# Antibody variants against the cadherin domain of human Cadherin-23

The target was a cadherin domain of human Cadherin-23: LNPIQTVSVLESAEPGTVIANITAIDHDLNPKLEYHIVGIVAKDDTDRLVPNQEDAFAVNINTGSVMVKSPMNRELVATYEVTLSVIDNASDLPERSVSVPNAKLTVNVLDVNDNTPQF

The starting antibody Fv, numbered sequentially along each chain, was: VH: EVQLLESGGGLVQPGGSLRLSCAASGFYFIIFRMSWVRQAPGKGLEWVSSINYDGSSTYYADSVKGRFTISRDNSKNTLYLQMNSLRAEDTAVYYCARFDIYSSESSNDEDVWGQGTTVTVSS VL: QAVLTQPASLSASPGASASLTCTLRSGINVGRYSIYWYQQKPGSPPQYLLRYKSDSTKQQGSGVPSRFSGSKDASANAGILLISGLQSEDEADYYCMISDYNVFVFGGGTKLTVL

Backbone model:
Amino acid sequence: LNPIQTVSVLESAEPGTVIANITAIDHDLNPKLEYHIVGIVAKDDTDRLVPNQEDAFAVNINTGSVMVKSPMNRELVATYEVTLSVIDNASDLPERSVSVPNAKLTVNVLDVNDNTPQF
Amino acid sequence: EVQLLESGGGLVQPGGSLRLSCAASGFYFIIFRMSWVRQAPGKGLEWVSSINYDGSSTYYADSVKGRFTISRDNSKNTLYLQMNSLRAEDTAVYYCARFDIYSSESSNDEDVWGQGTTVTVSS
Amino acid sequence: QAVLTQPASLSASPGASASLTCTLRSGINVGRYSIYWYQQKPGSPPQYLLRYKSDSTKQQGSGVPSRFSGSKDASANAGILLISGLQSEDEADYYCMISDYNVFVFGGGTKLTVL
């Protein structure tokens, strides 16, 4: 259902920039699907965890569009791994919702140094 | 409405055990990380334990490691805390909490706390 | 040696402003953390107020008046909760919190008295 995706995003991307679309298979057959972020792991360029990056992205619950929410900084975070869960809410009762398989989105943050003087 | 309802508190002797439960309703429990936070009488808040959305990762404060076990049953929308080898310093009100730190464009997800359940460890 | 340090009490007059501090232990840089703030009234569970990482990365809790705001003082290595236009219902205990993924730490709390 939800393949692993990898995208590359410039660190200069503004909040609101859509970077990926996560669409469950057979969405047309089940119009009650909702998309939720359930995990964000951020690592620097030495593969160490970078805390407090949970607000880096947001997802539109109806469309699965993932967007930048907080400004990115390549010197702080080199990669993100975003885990999304898709909820089948056909009954409109949250207690009866069922999860479908998760999707994973890898975000590589690109440095703008190619266009910016080094100091 | 979004609700968290704790149960299972009570009076227990040192060395005893209790299991706390937290019934969740009004939200998609199966996508949220859940936590236990306690507050001793007249004291501040202390984080106890957290569990990720699917139960695959668990985390504990040093003061409870090896004695407490957090778990969840996503089919029943219920969070648990098994407390073993209880000590007097474990006496507190125990809160179930949803610390939601992930964002949705179309919803305002914010922290939710239960009313708490009281655990008293006394000889 | 506590990770987060808050003064035990603070008093201010109705209509004035209160500035509540949450100081991080040396070696933990306030600039890298979102500072979460909670209000607790006697006999009630804590309630979420807001979080602040930077002016571009912050969130106000639902129904929390705009007179509550967050900031940081980098030279003091501290998060700040500012409450302007103090009202009698603002008298409460206030806690700060930081997280490192699934690990959380609370400050000791500040009792705010509105005289």

Every structure described here, and every gain, loss or lack of change, was computed rather than measured.

## The light-chain loops and target residues 49–55

The first mutant combined heavy-chain I101→F with light-chain S34→Y and Y101→D, and was predicted to be tolerated. Light-chain Y101 had covered target V41, L49, V50 and P51 and made two hydrogen bonds to backbone, whereas aspartate only grazed L49. The new Y34 hydrogen-bonded to target D55, possibly compensating, and heavy-chain F101 lay against target E54 as isoleucine had. The starting design remained the template.

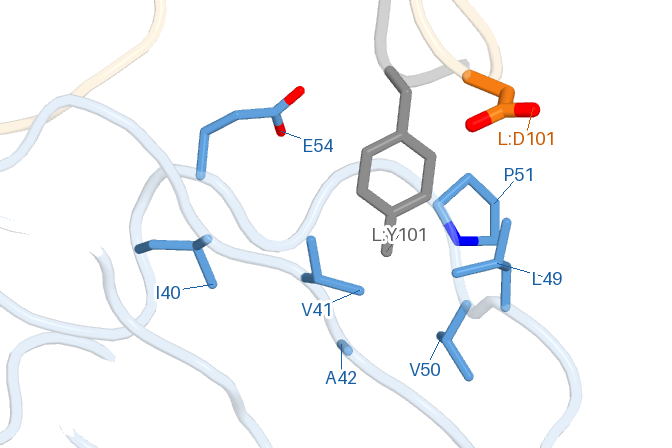
Light-chain Y101→D, with the old side chain in gray, the new one in orange, and target residues including V41, L49, V50 and P51 in blue. Here and below, any dashes link polar atoms that lie close in one sampled model; some don't hold up in repeat predictions, and the text doesn't count them.

Light-chain K53→N left predicted binding about the same and was not kept. The lysine's hydrogen bond to the backbone of target N52 disappeared, and asparagine found no lasting partner. Light-chain R32 bonded to that target residue instead, and light-chain R51 paired with target D55, which may have covered the loss.

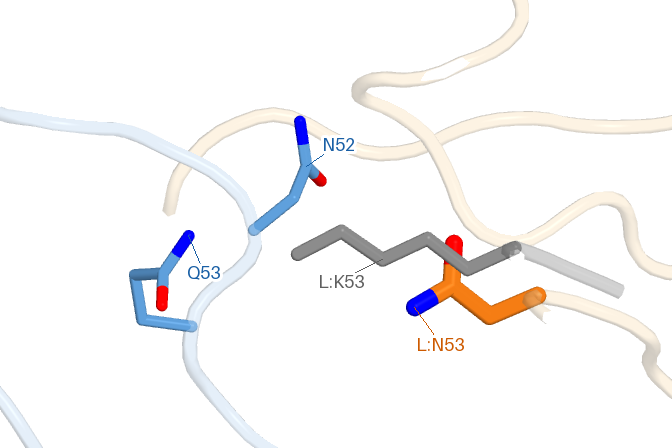
Light-chain K53→N beside target N52 and Q53.

## The heavy-chain loops and their light-chain neighbours

Together, heavy-chain S106→N and light-chain S99→L were predicted to improve binding. Serine 106 had made no stable contact, but the longer asparagine rested on target I61 and hydrogen-bonded to its backbone. At light-chain 99, a backbone hydrogen bond to target N52 gave way to leucine packing against target E54. Either could have contributed, and both entered the template.

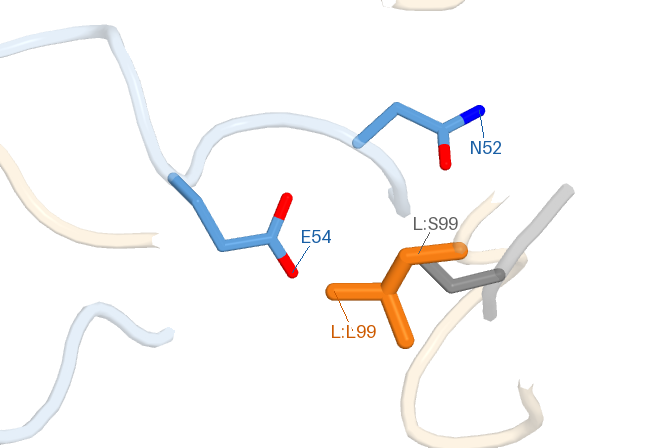
Light-chain S99→L beside target N52 and E54.

The reversion heavy-chain N106→S was predicted to be damaging. Serine still touched target I61 but made no bond to its backbone, and nearby heavy-chain S104 lost contact with target V59. Since light-chain L99 was unchanged, this isolated a contribution from the asparagine, probably through its polar reach. The template kept N106.

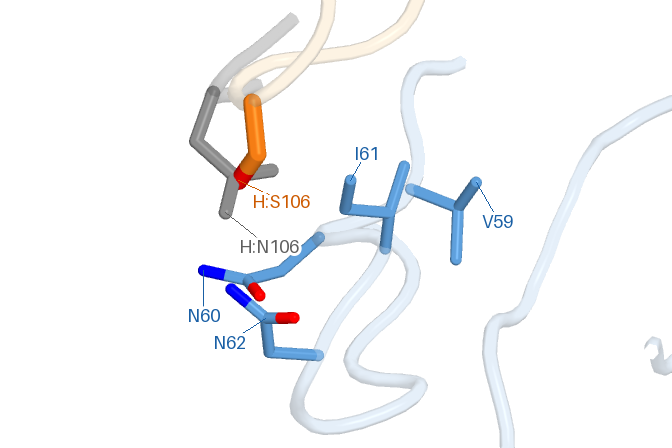
Heavy-chain N106→S alongside target V59 to N62.

Heavy-chain I31→T was predicted to impair binding and was dropped. Isoleucine had spanned H36, V38 and I87 on the target's strands, while threonine reached only H36 and I87. A smaller, more polar side chain presumably covered this largely nonpolar patch less well.

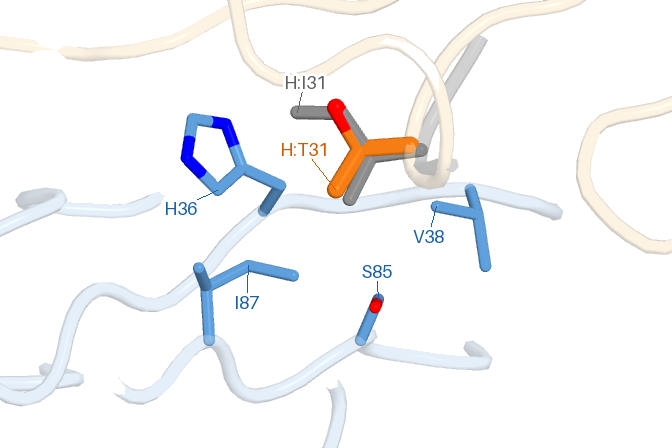
Heavy-chain I31→T with target H36, V38, S85 and I87.

A mutant carrying heavy-chain I101→L and E105→S with light-chain Y101→D was predicted to be tolerated, leaving the template unchanged. Leucine preserved the contact with target E54, and the aspartate sat against target P51. Serine 105 gave up target M67 but retained hydrogen bonds to target V59 and N60. The V59 bond joined backbone to backbone, which may explain why the side chain mattered little. Heavy-chain N106 also lost its bond to target I61, so that bond was not indispensable in every setting.

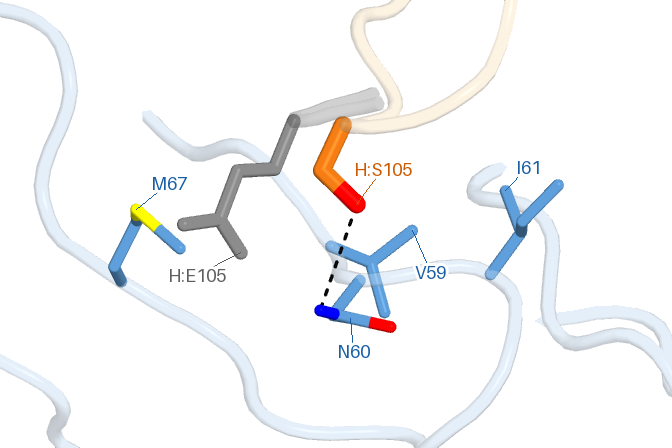
Heavy-chain E105→S with target V59, N60, I61 and M67.

Heavy-chain I30→R was predicted to be slightly advantageous, and it joined the template. Isoleucine had leaned on target I87 and S99, whereas arginine hydrogen-bonded to target S97 and S99. A long hydrogen-bond donor plausibly suited these loop serines better than a hydrocarbon did. Next door, heavy-chain I31 lost its contact with target V38.

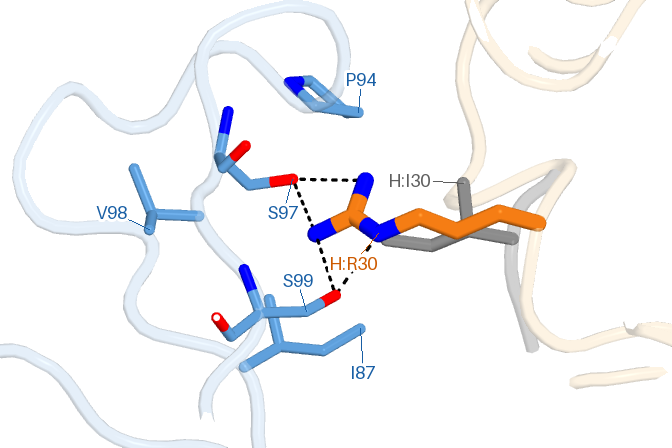
Heavy-chain I30→R near target I87, P94, S97, V98 and S99.

With light-chain L99→R, predicted binding was impaired, so leucine stayed. Arginine replaced the packing against target E54 with a salt bridge and added a backbone hydrogen bond to target N52. These apparently favorable contacts did not explain the result, although an ion pair does not always repay the cost of stripping water from its charges.

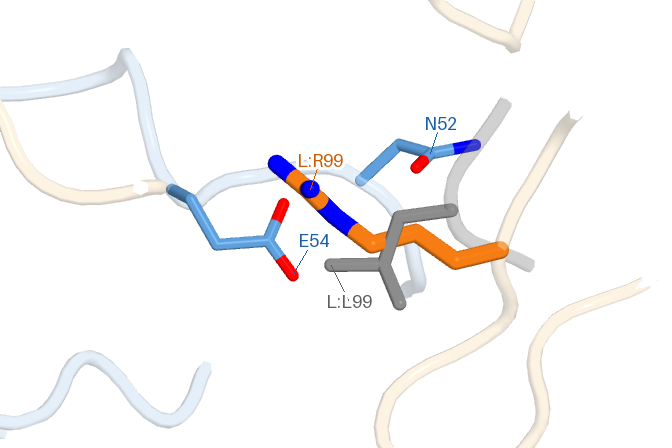
Light-chain L99→R beside target N52 and E54.

Pairing heavy-chain N106→D with light-chain T57→V was predicted to be neutral, and neither was carried forward. Aspartate, similar in shape to asparagine, maintained the bond to the target I61 backbone and added one to target N62. Valine extended the threonine's contact with target D55 to K69 and S70, without evident benefit.

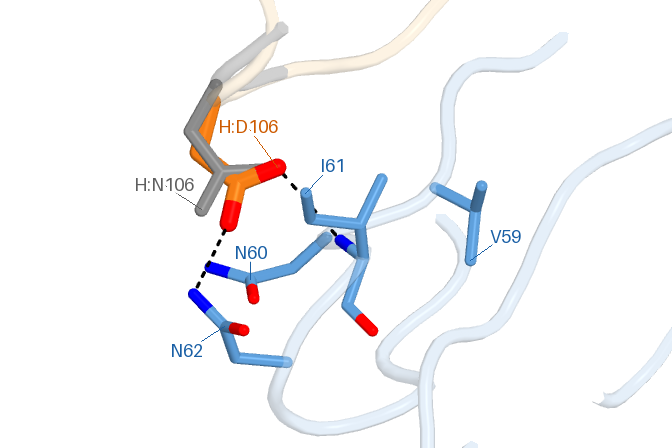
Heavy-chain N106→D alongside target V59 to N62.

Heavy-chain I31→T, now accompanied by light-chain R32→N, was predicted to be tolerated but was not adopted. Threonine held target H36 and I87 and lost S85, while light-chain 32 remained at the fringe near target N52. In this template heavy-chain I31 no longer reached target V38, so threonine may have had less to lose than before, though the second mutation clouded the comparison.

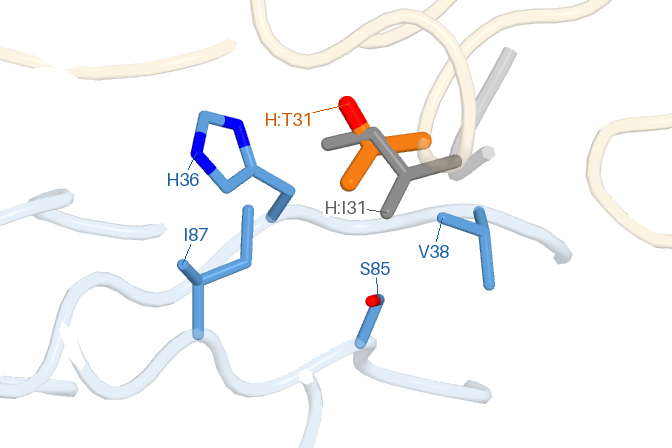
Heavy-chain I31→T facing target H36, V38, S85 and I87.

The combination of heavy-chain I31→Y and I101→R was predicted to be severely damaging and was discarded. The first isoleucine had sat on target H36, S85 and I87, and the second on target E54. The mutant could not be placed reliably on the target, so there were no new contacts to interpret. Crowding by the larger side chains was conceivable, but neither could be singled out.

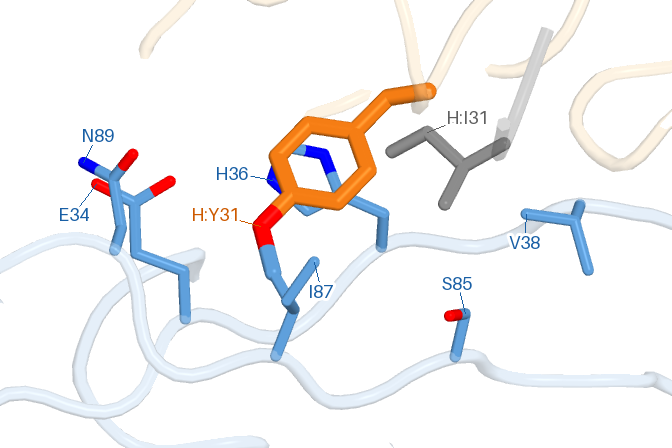
Heavy-chain I31→Y with target residues including H36, V38, S85 and I87.

Heavy-chain Y53→F with heavy-chain N106→V was predicted to impair binding, and the template stood. Phenylalanine stayed on target V38 but lacked the hydroxyl to bond with target N102. Valine touched target N60 and lost the bond to the I61 backbone. That echoed the serine reversion, although either missing hydrogen bond could have mattered here.

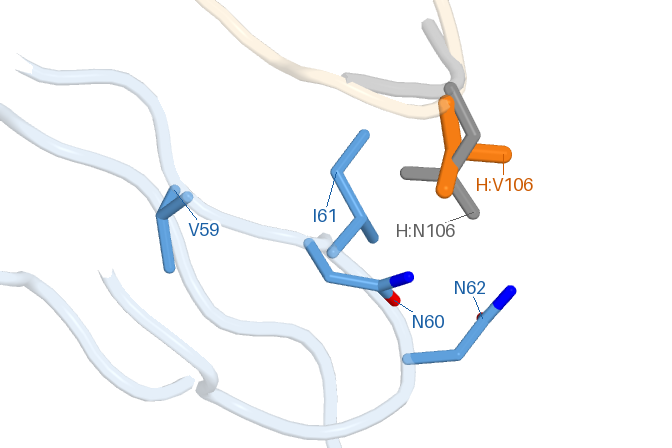
Heavy-chain N106→V alongside target V59 to N62.

Introducing heavy-chain R30→D and S107→M was predicted to be damaging, and neither was retained. Aspartate bonded to target S97 but no longer to S99, and neighbouring heavy-chain Y28 lost its hold on target E34. Methionine settled against target I61, which serine had only brushed. The lost contacts clustered around position 30, suggesting, without isolating, a cost from the short acidic side chain.

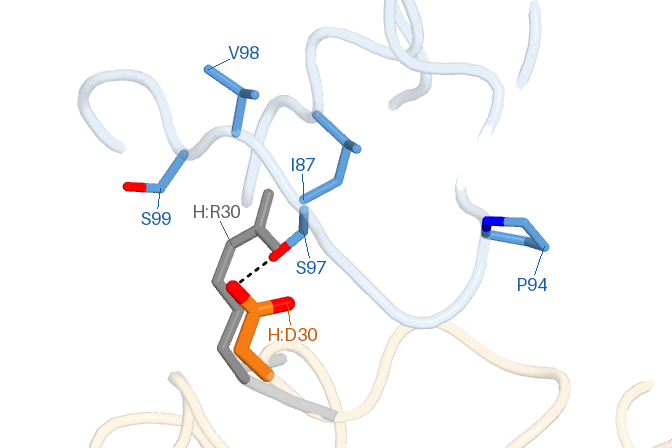
Heavy-chain R30→D near target I87, P94, S97, V98 and S99.

## CDR-L2 and CDR-H3 around target D55 and K69

Light-chain K53→L was predicted to be tolerated, and the template did not change. Lysine had formed a salt bridge with target D55 and a hydrogen bond to the target N52 backbone, while leucine scarcely reached target S70. Light-chain R51 took over the pairing with D55, perhaps making the lysine dispensable.

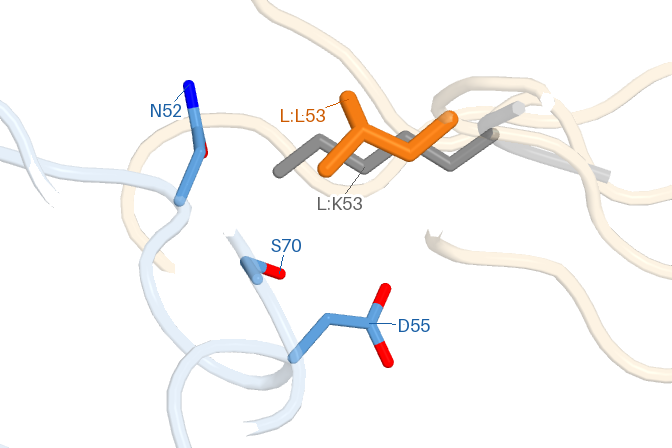
Light-chain K53→L with target N52, D55 and S70.

Heavy-chain S103→E and S107→Q, together with light-chain K53→L, were predicted to improve binding slightly, and all three entered the template. Glutamine lay against target I61, where serine had made little contact. Glutamate kept the contact with target A58, lost that with K69 and came close to the like charge of D55. Leucine again gave up the lysine's polar bonds. Because K53→L alone had been neutral, the gain probably involved the heavy-chain mutations, whose effects were not separated.

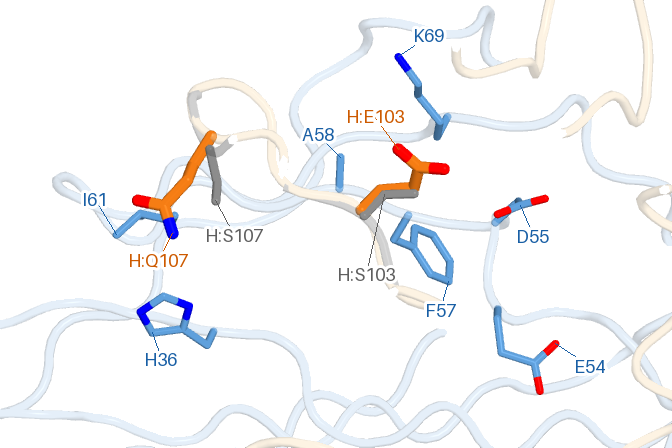
Heavy-chain S103→E and S107→Q with target residues including D55, A58, I61 and K69.

Predicted binding hardly moved with heavy-chain Y102→F and E105→S plus light-chain T57→S, which were not kept. Phenylalanine covered target I37 to I40 and E54 just as tyrosine had, suggesting that the ring mattered more than its hydroxyl. Serine 105 again preserved the backbone pairing with target V59. Light-chain S57 largely let go of target D55 and K69, while heavy-chain E103 gained a possibly compensating salt bridge to K69.

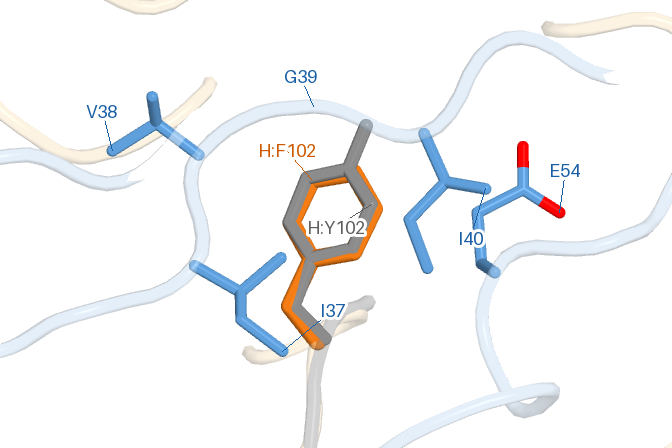
Heavy-chain Y102→F against target I37, V38, G39, I40 and E54.

## The whole interface

The best design carried heavy-chain I30→R, S103→E, S106→N and S107→Q with light-chain K53→L and S99→L. It was predicted to bind far better than the start, with moderate confidence in the modelled interface.

Its sequence was: VH: EVQLLESGGGLVQPGGSLRLSCAASGFYFRIFRMSWVRQAPGKGLEWVSSINYDGSSTYYADSVKGRFTISRDNSKNTLYLQMNSLRAEDTAVYYCARFDIYESENQNDEDVWGQGTTVTVSS VL: QAVLTQPASLSASPGASASLTCTLRSGINVGRYSIYWYQQKPGSPPQYLLRYLSDSTKQQGSGVPSRFSGSKDASANAGILLISGLQSEDEADYYCMILDYNVFVFGGGTKLTVL

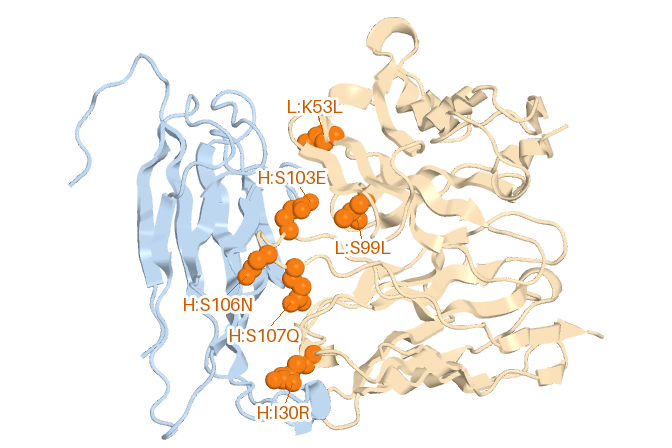
The final complex, with the target in pale blue, the binder in pale orange and side chains that differ from the start as orange spheres.

The predictions favored an interface carried mainly by the heavy chain. In CDR-H1, Y28, which was never varied, lay across target H36, I87 and P94 and hydrogen-bonded to target E34 and N89. Beside it, the preferred residues were arginine at 30, reaching target S97 and S99, and isoleucine at 31, covering the patch around target I87. In CDR-H2, Y53 linked target V38 and N102.

In CDR-H3, either aromatic ring tried at 102 covered target I37 to I40, and the backbone at 105 paired with target V59 whether the side chain was glutamate or serine. Position 106 favored a polar group able to reach the target I61 backbone, either asparagine or, in one paired mutant, aspartate. E103 and Q107 were supported only as part of a combination. The light chain was more permissive, accepting substitutions at 53 and, alongside other mutations, at 57 and 101, but it favored leucine over arginine at 99.

The predictions argued against serine at heavy-chain 106, arginine at light-chain 99 and, depending on context, threonine at heavy-chain 31. They also disfavored the heavy-chain pairs Y53→F with N106→V, R30→D with S107→M and, most strongly, I31→Y with I101→R.